Fitting a nanobody to the MqsR toxin

The starting design is a 122-residue nanobody modelled against MqsR, a bacterial mRNA interferase. All structures and binding effects here are model predictions, and experiments might show otherwise.

Target sequence: MTEKRKPTYDLDAVRAWARSSRFSITGSALRSAAALGFSSPDVVTAIQTIERKHFAKSMTSYADHREWQDVYHVPSEAGLLYVKFRADLVTEFLLLSFKEKSDG

Starting nanobody: QVQLVESGGGLVQAGGSLRLSCAASGSIISDYSVGWYRQAPGKQRELVAVILGGGSTYYADSVEGRSTISSDNAKNTVYLQLSSLKPEDTAVYYCNAKKYDPGRDRRVLDYWGQGTQVTVSS

Backbone model:
């Protein structure tokens, strides 16, 4: 597992993707968003608020060392959000995590 | 102010099907994320399925392929269709509605129904 302090993905592209018909979210991220009371538009809106200063790290997954995942800590009225996504060949990107950051 | 009333539970043979209904009053349910949870005796309550406001759906692994969650916004009702029922699906099923609200005393509105019993006999 590898980490770096530079985003792998262009944030403008991610924000545009989130507004597109290719927007895609994992079941775990969707469940966490539901627990926060977020609708699908609420998730998309939160992604639009991400700024470069919210970047936390880019990391490879344990299961695939070639798969980079960008992590952002995003302020919101629902608290500090842990937002993680990767590239996807079919959906352009894939939202992997959307939850309250709880590890303080 | 939101009331949720579950119905459609009952006794069913293994392999059978049921449709659970969650009728809402006091607010527009399509603005909410609506989940079905279940709790068997002696176990923790677990998420079965959820439909976000906006229509995206999630299913727990234990029911994926055997369940469908849907919304009828004109009737202000969310349904959970269960098929190929197993004795392990025996539980009280609860409807839950959540909505993010930046209001002063609450950040997430969170309403629960009273539950409906599903019993699957072998």
């Amino acid at each position: 597992m590898t980490e770096k302090r530079k985003p792998t993905y262009d944030l403008d592209a991610v924000r545009a993707w989130a507004r597109s018909s290719r927007f895609s979210i994992t079941g775990s991220a969707l469940r966490s968003a539901a627990a926060l009371g977020f609708s699908s538009p609420d998730v998309v809106t939160a992604i639009q608020t991400i700024e470069r200063k919210h970047f936390a790290k880019s990391m490879t997954s344990y299961a695939d060392h070639r798969e980079w995942q960008d992590v952002y800590h995003v302020p919101s009225e629902a608290g500090l959000l842990y937002v993680k996504f990767r590239a996807d060949l079919v959906t352009e990107f894939l939202l992997l995590s959307f939850k309250e950051k709880s590890d303080g | 102010q939101v009331q949720l009333v579950e119905s459609g539970g009952g006794l069913v043979q293994a392999g059978g099907s049921l449709r659970l209904s969650c009728a809402a009053s006091g607010s527009i349910i399509s603005d909410y994320s609506v989940g079905w949870y279940r709790q068997a005796p002696g176990k923790q309550r677990e998420l079965v399925a959820v439909i976000l406001g906006g229509g995206s759906t999630y299913y727990a692994d234990s029911v994926e392929g055997r369940s469908t969650i849907s919304s009828d916004n004109a009737k202000n009702t969310v349904y959970l269709q269960l098929s190929s029922l197993k004795p392990e699906d025996t539980a009280v099923y609860y409807c839950n509605a959540k909505k993010y609200d930046p209001g002063r005393d609450r950040r997430v509105l969170d309403y629960w129904g009273q539950g409906t019993q599903v019993t699957v006999s072998s």

Numbering runs sequentially along each chain, without an antibody scheme. The nanobody's CDR2 lies along the target helix bearing L30, R31 and A34. Its CDR1 reaches target A34 and F38, while CDR3 meets target L36, G37 and the E77 loop. Every swap is in the nanobody, and each candidate is made from the running best, initially this design.

Problem. Would you expect S to T at position 33, T to L at 57 and Y to N at 100 to destabilise the complex? S33 hydrogen-bonds to target F38's backbone, T57 grazes target L30, and Y100 rests against target F38, E77 and A78.

Solution. Yes, it is likely destabilised, and no reliable pose emerges. Losing the broad aromatic ring may contribute, though the swaps cannot be separated.

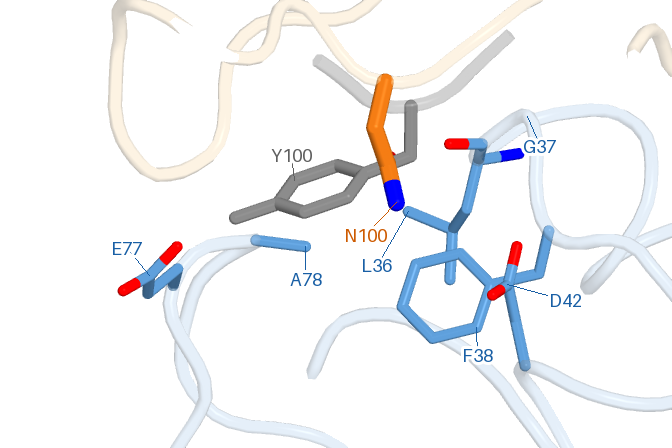
Y to N at 100, overlaid on the earlier pose near target F38, E77 and A78, with the old side chain gray, the new orange and the target blue. These views use one predicted model apiece and draw its polar contacts as dashes; a bond that most other predictions lack is treated as absent in the text.

Problem. Is binding enhanced by S to V at position 33, S to R at 56 and V to I at 108? S33 and S56 hydrogen-bond to target F38 and S40 respectively, and V108 touches target L36.

Solution. No, predicted binding is diminished, and the placement is uncertain. Removing both serine hydroxyls may sacrifice their hydrogen bonds.

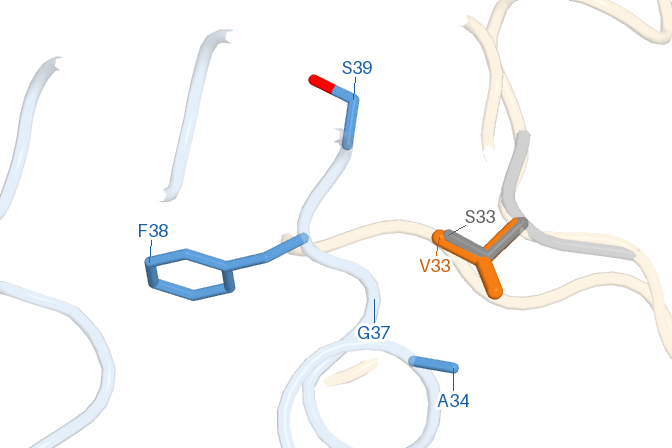
S to V at 33, overlaid on the earlier pose beside target A34 and F38.

Problem. Does a candidate with K to R at position 99, D to P at 105 and V to I at 108 outperform the running best? In CDR3, K99 skims target G37, D105 has no steady partner, and V108 touches target L36.

Solution. Yes, it is predicted to, and all three swaps are carried forward. I108 still meets target L36, R99 brushes target L36 and G37, and P105 brushes target E77. Nanobody Y100 gains contact with target D42 but loses hydrogen bonds to target E77 and A78. Proline may stiffen the loop and isoleucine may fit more snugly.

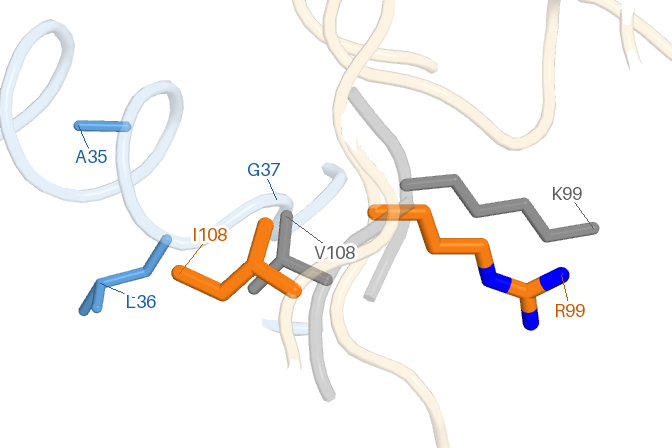
V to I at 108 and K to R at 99, near target A35, L36 and G37.

Problem. Would G to D at position 54 and Y to D at 100 destabilise the complex? G54 grazes target S40, and Y100 lies against target F38, D42 and E77.

Solution. Yes, probably severely, and no dependable pose is found. Aspartate at 100 would put negative charge beside two acidic target residues, inviting repulsion.

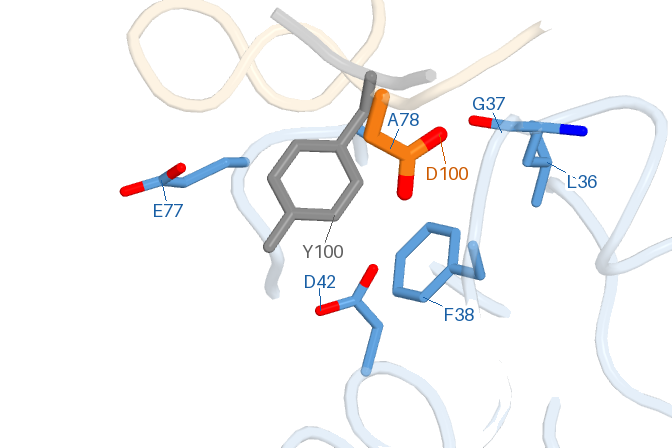
Y to D at 100, overlaid on the earlier pose near target F38, D42 and E77.

Problem. Is binding enhanced by L to I at position 52, Y to N at 58 and R to H at 99? L52 contacts target L30, A34 and S39, Y58 covers target G27 and R31, and R99 skims target L36 and G37.

Solution. No, predicted binding is greatly diminished, with the pose unresolved. Altered branching at 52 and a missing ring at 58 could both spoil the fit along the helix.

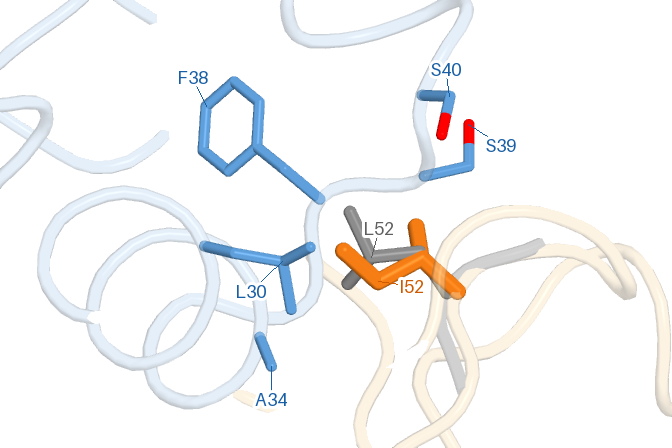
L to I at 52, overlaid on the earlier pose by target L30, A34 and S39.

Problem. Does I to T at position 28, with S to A at 33 and P to D at 105, beat the running best? I28 has no steady partner, S33 hydrogen-bonds to target F38, and P105 grazes target E77.

Solution. No, it is predicted to fall far short, and its placement is unclear. Alanine lacks the bonding hydroxyl, and the loop may miss proline's rigidity.

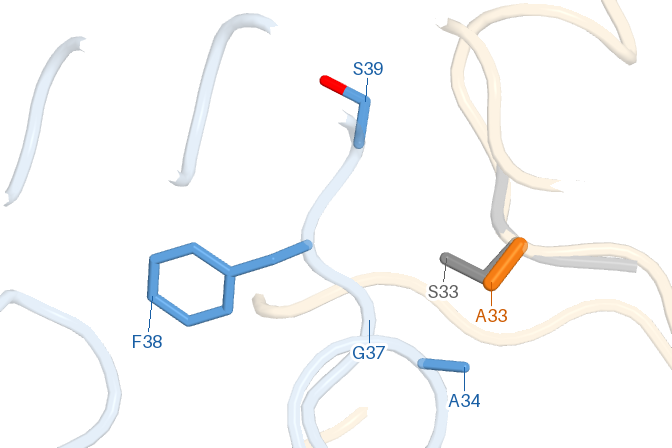
S to A at 33, overlaid on the earlier pose beside target A34 and F38.

Problem. Would you expect S to L at position 56 and T to V at 57 to destabilise the complex? In CDR2, S56 touches target L30 and hydrogen-bonds to target S40, while T57 grazes target L30.

Solution. No, it is likely stabilised greatly, and both swaps are carried forward. L56 touches target I25, L30 and S40 and hydrogen-bonds to S40 through its backbone. Nanobody L52 gains target F38 and S40, and nanobody S33's hydrogen bond moves to target A34. Since V57 still only grazes the target, leucine covering a hydrophobic patch seems the likelier cause.

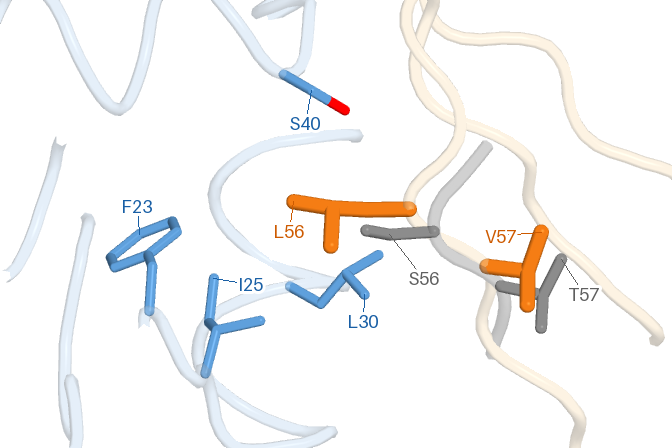
S to L at 56 and T to V at 57, near target F23, I25, L30 and S40.

Problem. Is binding enhanced by D to Q at position 31 and P to G at 105? D31 skims target S39, and P105 now rests on target G79.

Solution. No, computed binding drops sharply. Neither new residue holds a steady contact, and nanobody V50 and L52 lose target A34 and F38 respectively. Glycine may leave CDR3 too flexible.

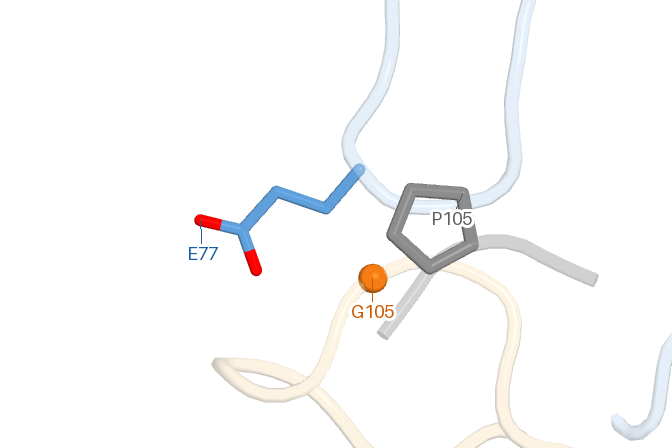
P to G at 105 near target E77, with the old binder overlaid on the new pose.

Problem. Do S to L at position 30, D to G at 31 and G to D at 53 improve on the running best? S30 and D31 brush target S39, and G53's backbone hydrogen-bonds to target S40.

Solution. No, the candidate is predicted to underperform. D53 keeps the backbone bonding, G31 skims target G37 and S39, and L30 loses touch. A salt bridge that nanobody R99 makes with target D42 in the running best disappears, which may explain the decline.

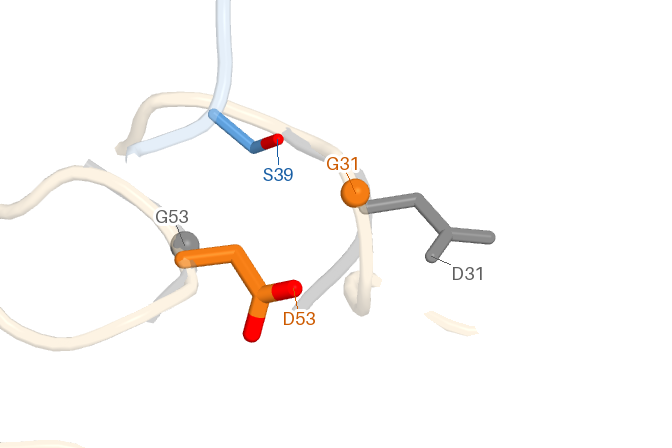
G to D at 53 and D to G at 31, near target S39.

Problem. Would Y to G at position 58 and I to V at 108 destabilise the complex? Y58 spans target G27, L30 and R31, and I108 meets target L36.

Solution. Yes, likely by a lot, leaving no trustworthy pose. Both swaps shrink contacting side chains, and glycine probably leaves the helix uncovered.

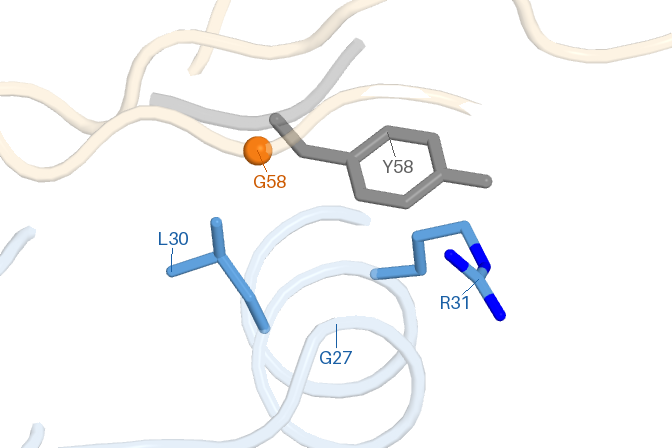
Y to G at 58, by target G27, L30 and R31.

Problem. Is binding enhanced by G to K at position 54 and Y to F at 58? G54 grazes target S40 and P41, and Y58 spans target G27, L30 and R31.

Solution. No, modelled binding is much diminished. Neither new residue keeps a steady contact, and nanobody V50 and L52 lose contacts too. Phenylalanine is a modest change, so lysine may be distorting CDR2, but neither is tested alone.

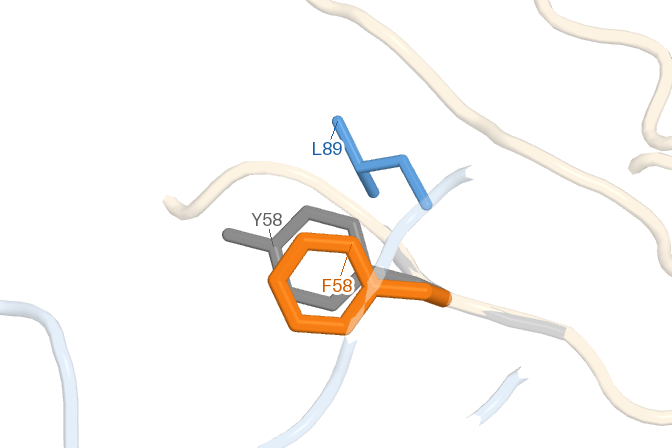
Y to F at 58 with target L89, the old binder overlaid on the new pose.

Problem. Does S to L at position 33, with R to K at 99 and R to G at 104, outperform the running best? S33 hydrogen-bonds to target A34, R99 pairs with target D42, and R104 brushes target E77.

Solution. No, it is predicted to do far worse, with no settled pose. Leucine may crowd the helix, and lysine may not reproduce arginine's salt bridge.

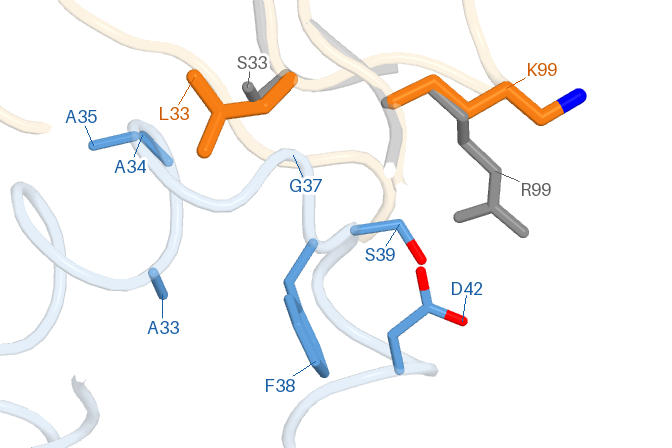
S to L at 33 and R to K at 99, overlaid on the earlier pose near target A34 and D42.

Problem. Would you expect S to E at position 33, V to K at 57 and R to S at 99 to destabilise the complex? S33 bonds to target A34, V57 skims target L30, and R99 pairs with target D42.

Solution. Yes, heavy destabilisation is likely, and the pose is uncertain. Serine cannot form the salt bridge, and glutamate may suit the backbone carbonyls nearby poorly.

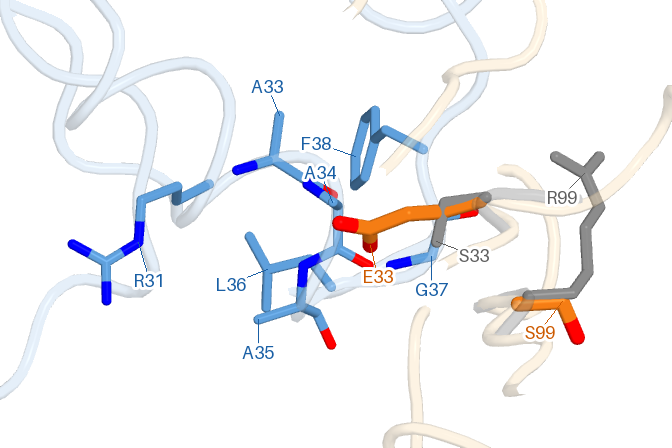
S to E at 33 and R to S at 99, overlaid on the earlier pose near target A34, G37 and F38.

Problem. Is binding enhanced by S to N at position 33 and Y to T at 58? S33 bonds to target A34, and Y58 covers target G27, L30 and R31.

Solution. No, predicted binding falls steeply. N33 hydrogen-bonds to target A34 and F38, and T58 to target R31. However, T58 misses target G27, nanobody L56 loses target I25, and nanobody L52 loses target F38 and S40. Extra hydrogen bonds apparently cannot repay the lost packing.

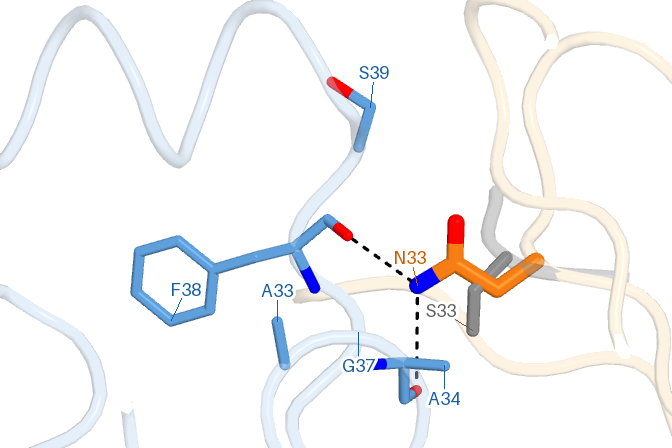
S to N at 33, beside target A34 and F38.

Problem. Do R to I at position 99 and P to L at 105 beat the running best? R99 pairs with target D42, and P105 rests on target G79.

Solution. No, the candidate is predicted to trail badly and cannot be placed reliably. Losing both the charge pair and proline's constraint may unseat CDR3.

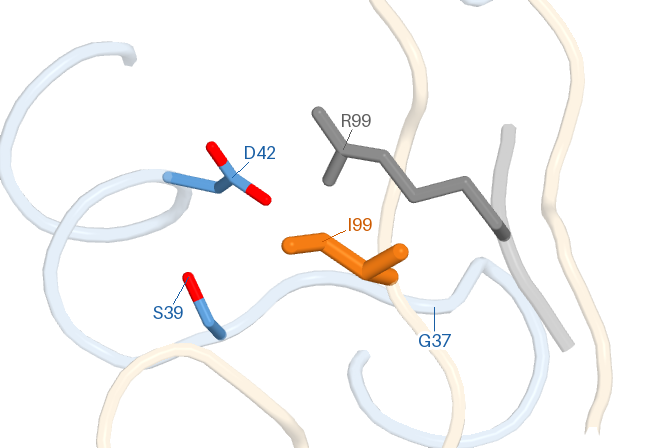
R to I at 99, near target G37, S39 and D42.

Problem. Would V to T at position 57 and Y to W at 58 destabilise the complex? V57 grazes target L30, and Y58 spans target G27, L30 and R31.

Solution. No, it is likely stabilised, and both swaps are kept. The new residues meet the same partners, while nanobody V50 shifts from target A34 to L30, and nanobody L52 and L56 lose target F38 and L30 respectively. The contacts do not settle the reason, but tryptophan's larger ring may cover the helix better.

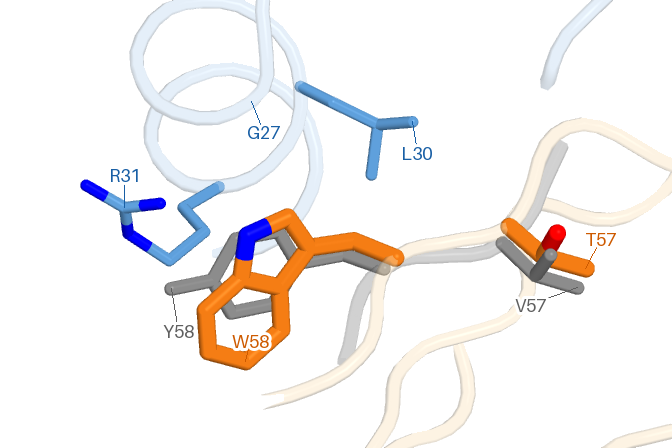
Y to W at 58 and V to T at 57, by target G27, L30 and R31.

This last candidate is the best overall, with a confidently modelled interface and far better predicted binding than the start. It differs from the start by L56, W58, R99, P105 and I108.

Final nanobody: QVQLVESGGGLVQAGGSLRLSCAASGSIISDYSVGWYRQAPGKQRELVAVILGGGLTWYADSVEGRSTISSDNAKNTVYLQLSSLKPEDTAVYYCNAKRYDPGRPRRILDYWGQGTQVTVSS

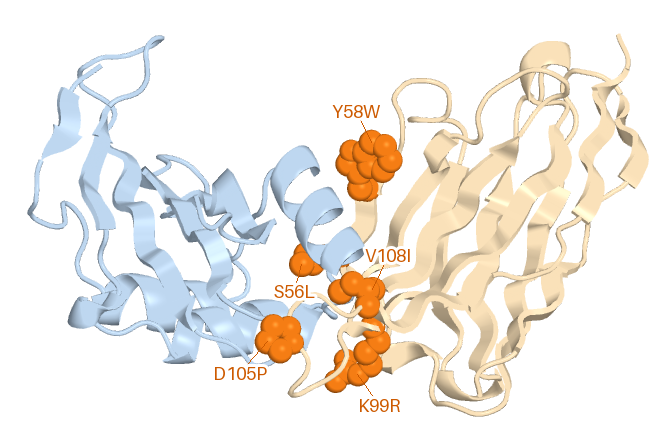
The final complex, with the target pale blue, the nanobody pale orange and side chains that differ from the start as orange spheres.

The predictions favor a CDR2 that covers the target with hydrophobic side chains: leucine at 52 against target L30 and A34, leucine at 56 against target I25, and tryptophan at 58 over target G27, L30 and R31. They also favor a small serine at 33 bonding to the target backbone, and glycine at 53 beside target S40. In CDR3 they favor arginine at 99 for target D42, tyrosine at 100 against target F38 and the E77 loop, proline at 105 by target G79, and isoleucine at 108 on target L36. Since swaps always come in groups, these preferences are inferences. The changes to avoid are replacing serine at 33, shrinking the rings at 58 or 100, adding charge at 54, and giving up the arginine at 99 or the proline at 105.